Biochemist: The target is the bacterial small ribosomal subunit protein uS8: MNDRISDLLARLQNGIIARKETINVPVTKGNKGVLDILKREEMINGYENDPEDVTMFRVTYMYTDGEPEVSKFVRISKPGLRKYVTAKDIKPVMNGRGISIISTSQGLMSGAVAKSKKLGGELICEIW

The starting binder is a nanobody, numbered sequentially along its chain: EVQLVESGGGVVQPGRSLRLSCAASGFTFSDAVMHWVRQAPGKGLEWIGNITPSSRTRYNPSLKSLVTISRDDSTNTLYLQMNSLRAEDTAIYYCARGNDDAPPGTMDFAYWGKGTLVTVSS

Where does it sit?

Structural biologist: Every structure and binding effect here is predicted, not measured. The site centers on target R40 and E41, in a helix, and the adjoining loop residue E42. The binder's CDR1 meets R40 and E42, CDR2 engages both glutamates, and CDR3 rests against target M62. Swaps are always in the binder, and their contact partners in the target.

Biochemist: What comes of the first trial, D to E at position 31 and T to S at position 106?

Structural biologist: D31, in CDR1, pairs with target R40; T106, in CDR3, has no lasting contact. Computed binding goes up, making this the baseline for comparison. E31 bonds to R40 through backbone, touches V113 and forms a salt bridge with K117. Extra reach may help, though neither swap is isolated.

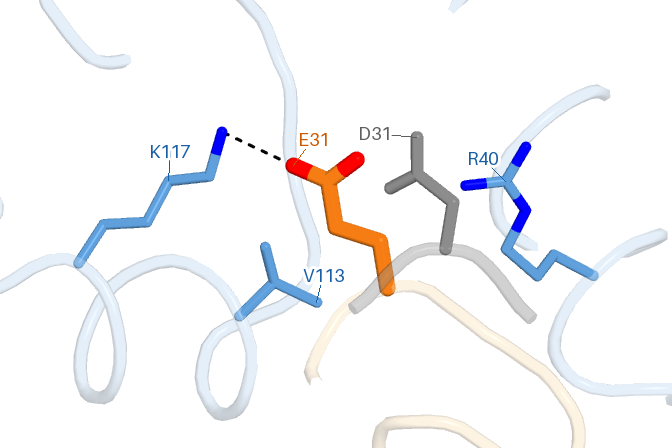
D to E at position 31 beside target R40, V113 and K117, with the old side chain gray, the new orange and the target blue. The close-ups each come from a single predicted structure, whose polar contacts are dashed; the text follows the consensus of the predictions, so the two can differ.

Biochemist: And P to L at position 53, S to D at 54, M to L at 107 and D to N at 108?

Structural biologist: In CDR2, P53 leans on target R40 and S54 hydrogen-bonds to E41; the CDR3 pair lacks steady partners. Computed binding goes down sharply, leaving no reliable pose. Aspartate may repel E41.

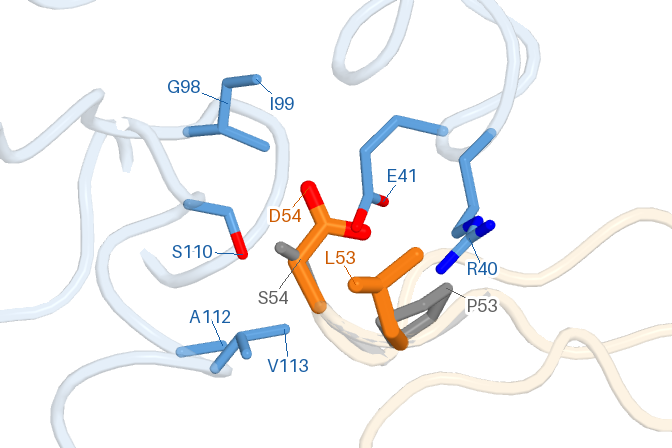
The swaps at 53 and 54, overlaid on the earlier pose, near target R40 and E41.

Biochemist: What about P to R at position 53 with D to T at position 100?

Structural biologist: Both old residues contact target R40, CDR3's D100 through a salt bridge. Computed binding goes far down, and the pose is uncertain. Adding positive charge while removing negative charge probably suits R40 poorly.

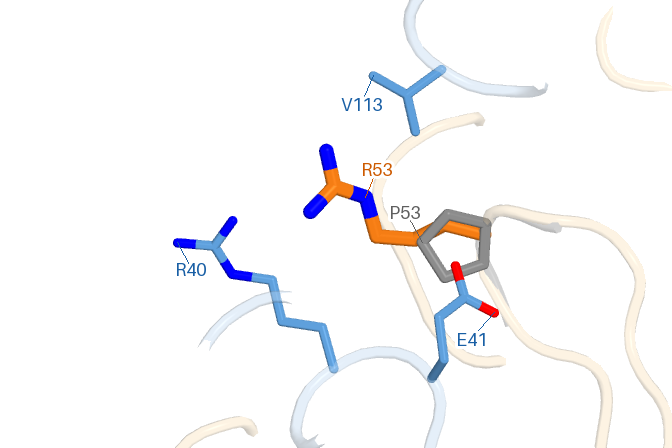
P to R at position 53, with target R40, E41 and V113.

Biochemist: Then S to D at position 30, R to S at 58, D to G at 100 and P to G at 104?

Structural biologist: S30 bonds to target S116, R58 pairs with E42 and E69, D100 with R40, and P104 touches N45 and M62. Computed binding drops steeply. The binder shifts and D30 pairs with K117, but the salt bridges from 31, 58 and 100 vanish, plausibly outweighing that gain.

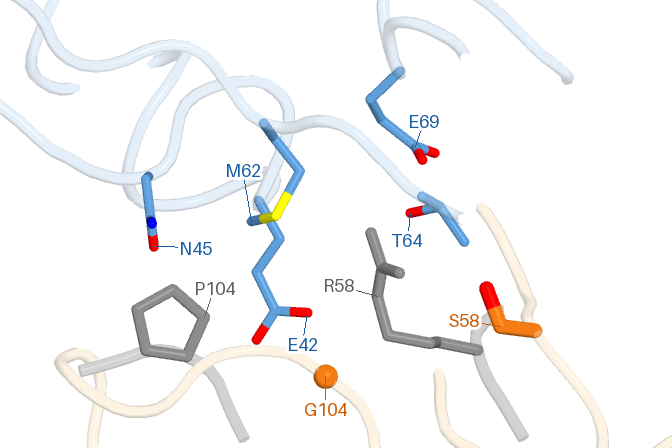
The swaps at 58 and 104, with target E42, N45, M62 and E69.

Biochemist: How about V to S at position 33 and M to Q at position 107?

Structural biologist: V33, in CDR1, lies against target R40; M107 has no steady partner. Computed binding goes down a long way. S33 bonds to R40's backbone and binder H35 to E42, while binder S30 and E31 lose hydrogen bonds. That exchange doesn't clearly explain the drop.

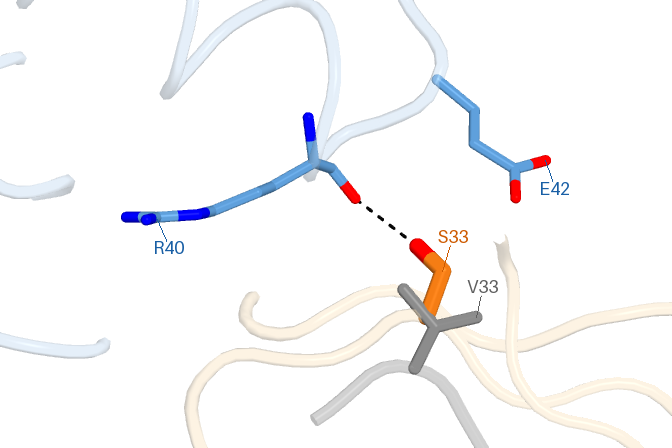
V to S at position 33, with target R40 and E42.

Biochemist: And S to R at position 54 with R to L at position 58?

Structural biologist: S54 bonds to target E41, and R58 to E42, E69 and T64. Computed binding falls heavily, without a dependable pose. Leucine cannot make salt bridges, and arginine may crowd position 54.

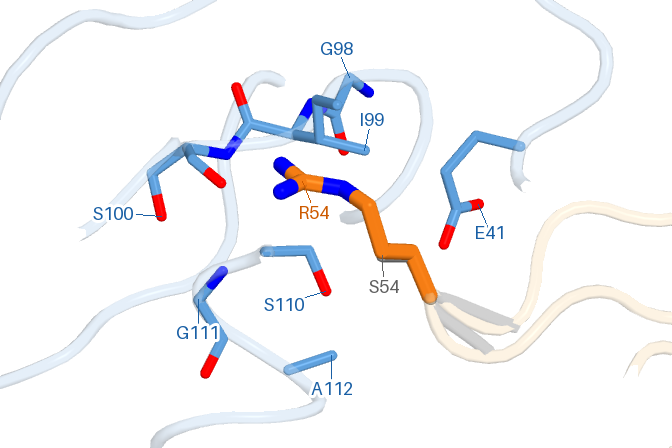
S to R at position 54, overlaid on the earlier pose, near target E41 and S110.

Biochemist: What if S to R at position 54 accompanies R to N at position 56?

Structural biologist: Both old residues bond to target E41; R56 also reaches R97, M43 and E69. Again computed binding goes far down, with placement unclear. Asparagine is probably too short to span those partners.

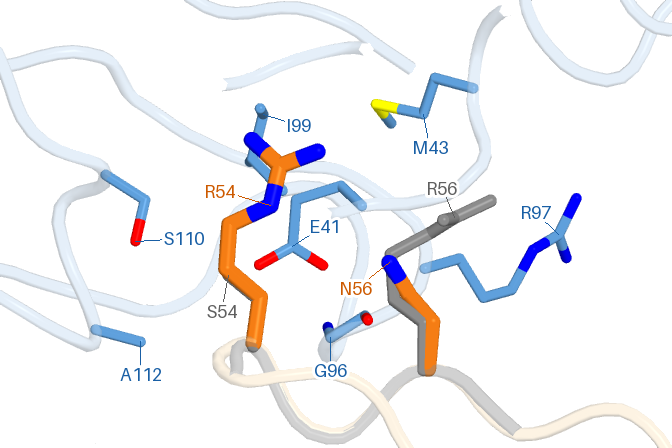
The swaps at 54 and 56, overlaid on the earlier pose, near target E41, M43 and R97.

Biochemist: And T to N at position 52 with S to R at position 54?

Structural biologist: Both hydroxyl-bearing residues bond to target E41. Computed binding goes down sharply, and no trustworthy pose emerges. Every trial with R54 loses, suggesting opposite charge is insufficient there, although it never appears alone.

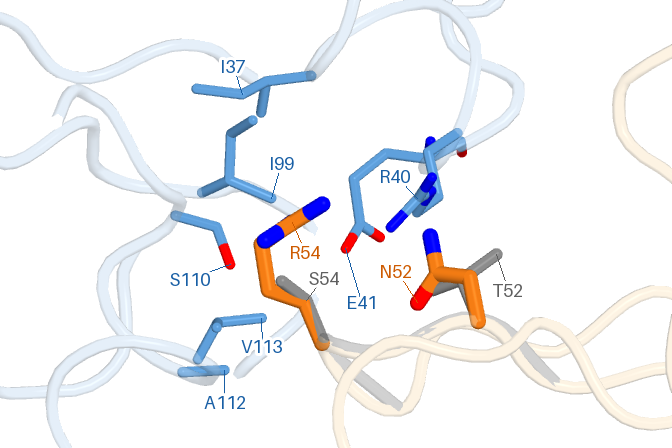
The swaps at 52 and 54, overlaid on the earlier pose, near target R40 and E41.

Biochemist: What follows T to A at position 52 and R to V at position 56?

Structural biologist: T52 and R56 both grip target E41. There is a large fall in computed binding, with the pose unresolved. Neither new side chain can hydrogen-bond, a likely cause.

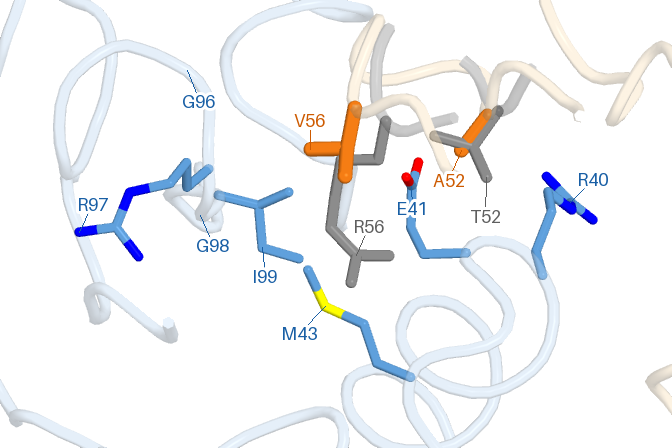
The swaps at 52 and 56, with target E41, M43 and R97.

Biochemist: How do S to Y at position 54 and D to W at position 100 fare?

Structural biologist: S54 bonds to target E41, and D100 to K39 and R40. Computed binding goes down steeply. Y54 presses against E41, S110 and V113, and W100 against D36, K39 and R40, but this packing apparently cannot replace the lost polar contacts.

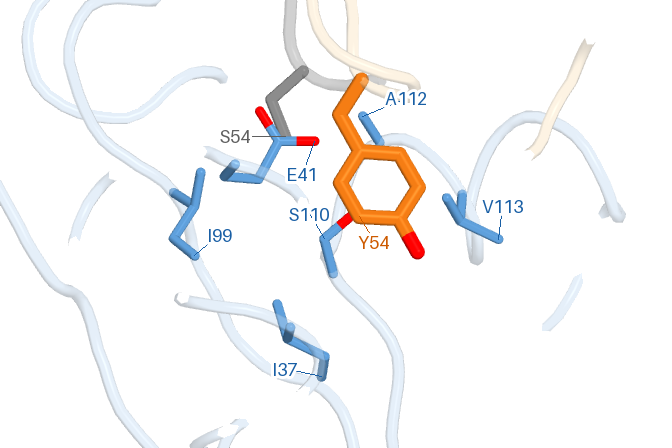
S to Y at position 54, with target E41, S110 and V113.

Biochemist: And R to I at position 56 with D to E at position 100?

Structural biologist: R56 spans target E41, R97, M43 and E69; D100 holds K39 and R40. Computed binding goes down. I56 only rests on R97 and E100 grazes K39, so lost salt bridges may be responsible.

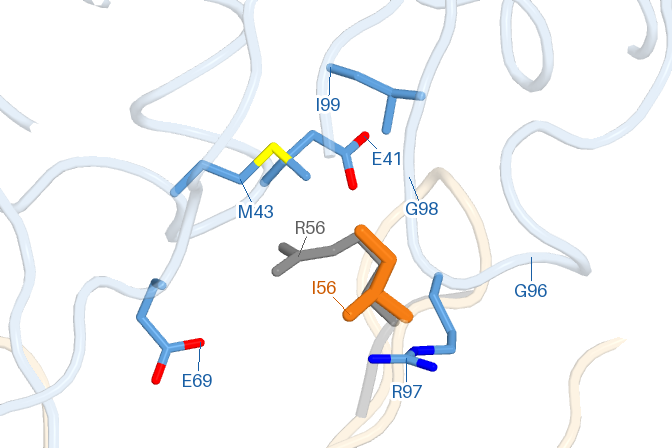
R to I at position 56, with target E41, E69 and R97.

Biochemist: What about S to G at position 30, V to S at 33, G to R at 98 and D to P at 100?

Structural biologist: S30 bonds to target S116, V33 and D100 contact R40, and CDR3's G98 has no steady partner. Computed binding goes up, giving a new baseline. In a shifted pose, R98 forms a salt bridge with E42, which binder S33 and H35 also contact. P100 keeps a backbone bond to K39, while G30 loses contact. Since S33 also features in a losing trial, R98 is a plausible contributor, but nothing isolates it.

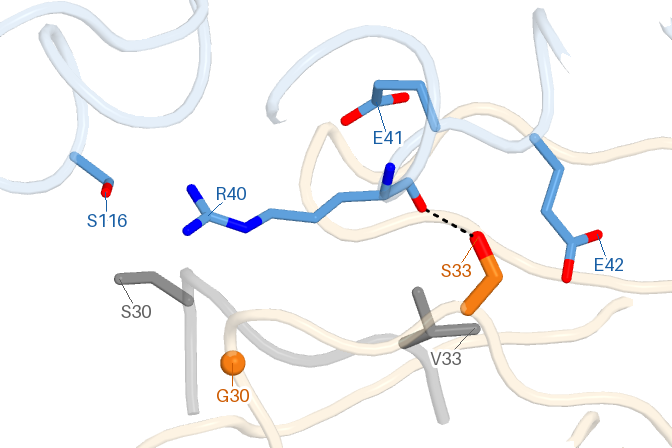
The swaps at 30 and 33, with target R40, E42 and S116.

Biochemist: Then P to R at position 53, R to N at 56, R to T at 58 and R to K at 98?

Structural biologist: P53 touches target R40 and E41, and the arginines pair with E41, E69 and E42, respectively. Computed binding goes far down, with no credible pose. Disturbing several charge pairs together probably undermines the interface.

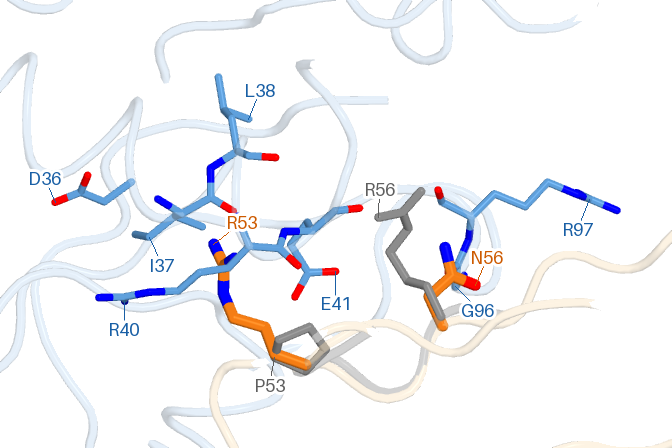
The swaps at 53 and 56, overlaid on the earlier pose, near target R40, E41 and R97.

Biochemist: And R to G at position 56 with S to G at position 106?

Structural biologist: R56 holds target E41, R97 and M43; S106 now has a backbone bond to N45. Computed binding declines. G106 keeps that bond while G56 has no lasting contact, which points to the missing arginine.

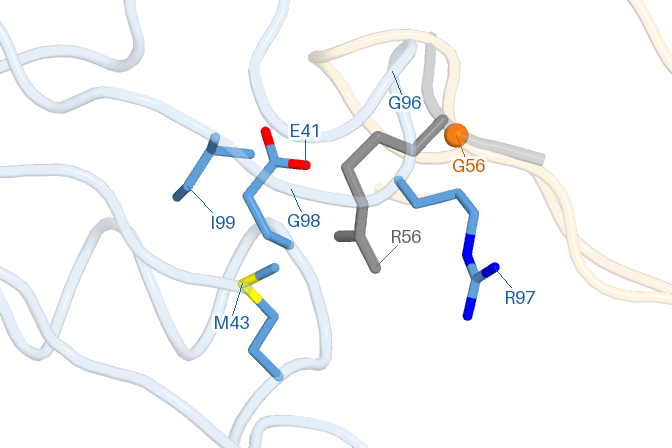
R to G at position 56, with target E41, M43 and R97.

Biochemist: What of P to K at position 104 and M to Q at position 107?

Structural biologist: P104 lies on target strand residues G46, Y47, E48 and T60, and M107 on M62. Computed binding stays about level, so the baseline stands. K104 pairs with E48 but nears the target's own R58, Q107 merely brushes N45, and backbone bonds trade partners. Gains and losses may cancel.

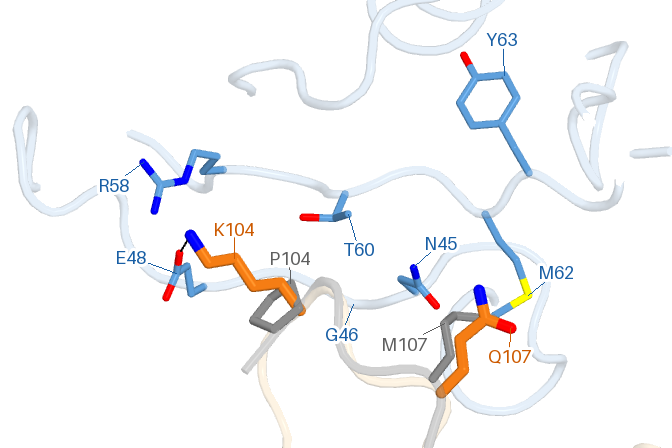
The swaps at 104 and 107, with target N45, E48, R58 and M62.

Biochemist: And N to D at position 99 with M to Q at position 107?

Structural biologist: N99, in CDR3, lacks a steady partner; M107 touches target M62. Computed binding goes up, and this becomes the baseline. Q107 keeps M62 and adds a hydrogen bond to Y63's backbone. That may help, but earlier Q107 variants lack it, and D99, though without contacts, could act indirectly.

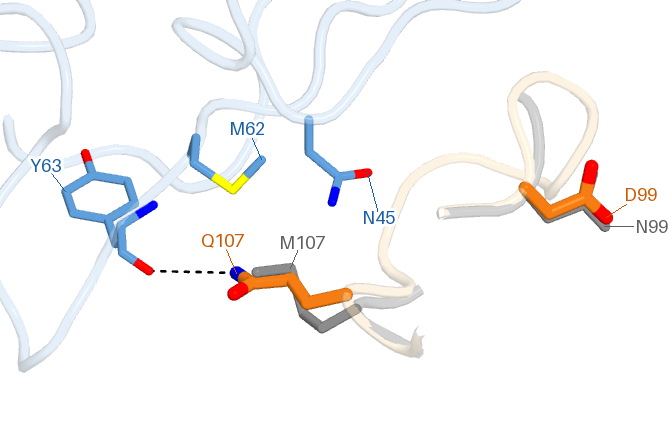
The swaps at 99 and 107, with target M62 and Y63.

Biochemist: How about T to S at position 52 and R to Y at position 56?

Structural biologist: Both old residues bond to target E41, and R56 also contacts M43, R97, G98 and I99. Computed binding goes down. S52 preserves its contacts, whereas Y56 reaches G96 and R97 but loses E41, the likelier cost.

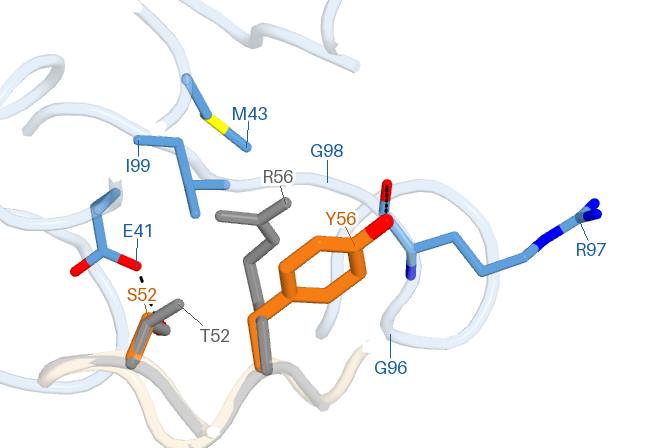
The swaps at 52 and 56, with target E41, G96 and R97.

Biochemist: Which design is best overall?

Structural biologist: The one from trial 16, with computed binding far above the start. It carries G30, E31, S33, R98, D99, P100, S106 and Q107: EVQLVESGGGVVQPGRSLRLSCAASGFTFGEASMHWVRQAPGKGLEWIGNITPSSRTRYNPSLKSLVTISRDDSTNTLYLQMNSLRAEDTAIYYCARRDPDAPPGSQDFAYWGKGTLVTVSS

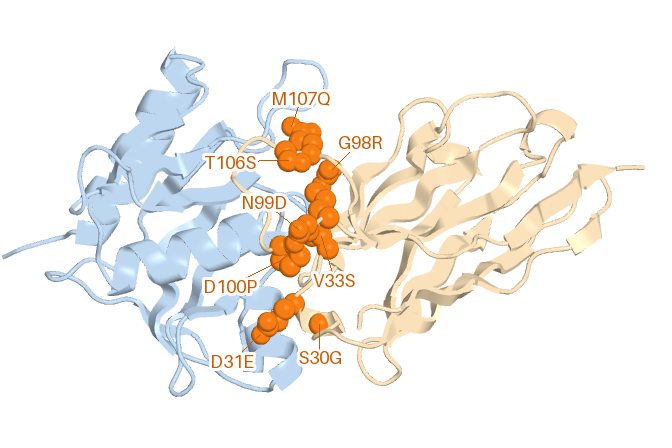
The final complex, target pale blue and binder pale orange, with side chains changed from the start as orange spheres.

Biochemist: So what does this target want?

Structural biologist: The predictions favor surrounding its glutamates with hydrogen-bond donors and arginines: binder T52, S54 and R56 for target E41, binder H35, N50 and R98 for target E42, and binder R58 for target E69. Compact binder P53 suits target R40, while CDR3 adds backbone bonds to target K39 and N45, and a glutamine at 107 reaching target Y63.

They disfavor replacing the arginines at 56 and 58, enlarging position 53, or putting bulk or charge at 54. Because the swaps come in groups, each preference remains an inference.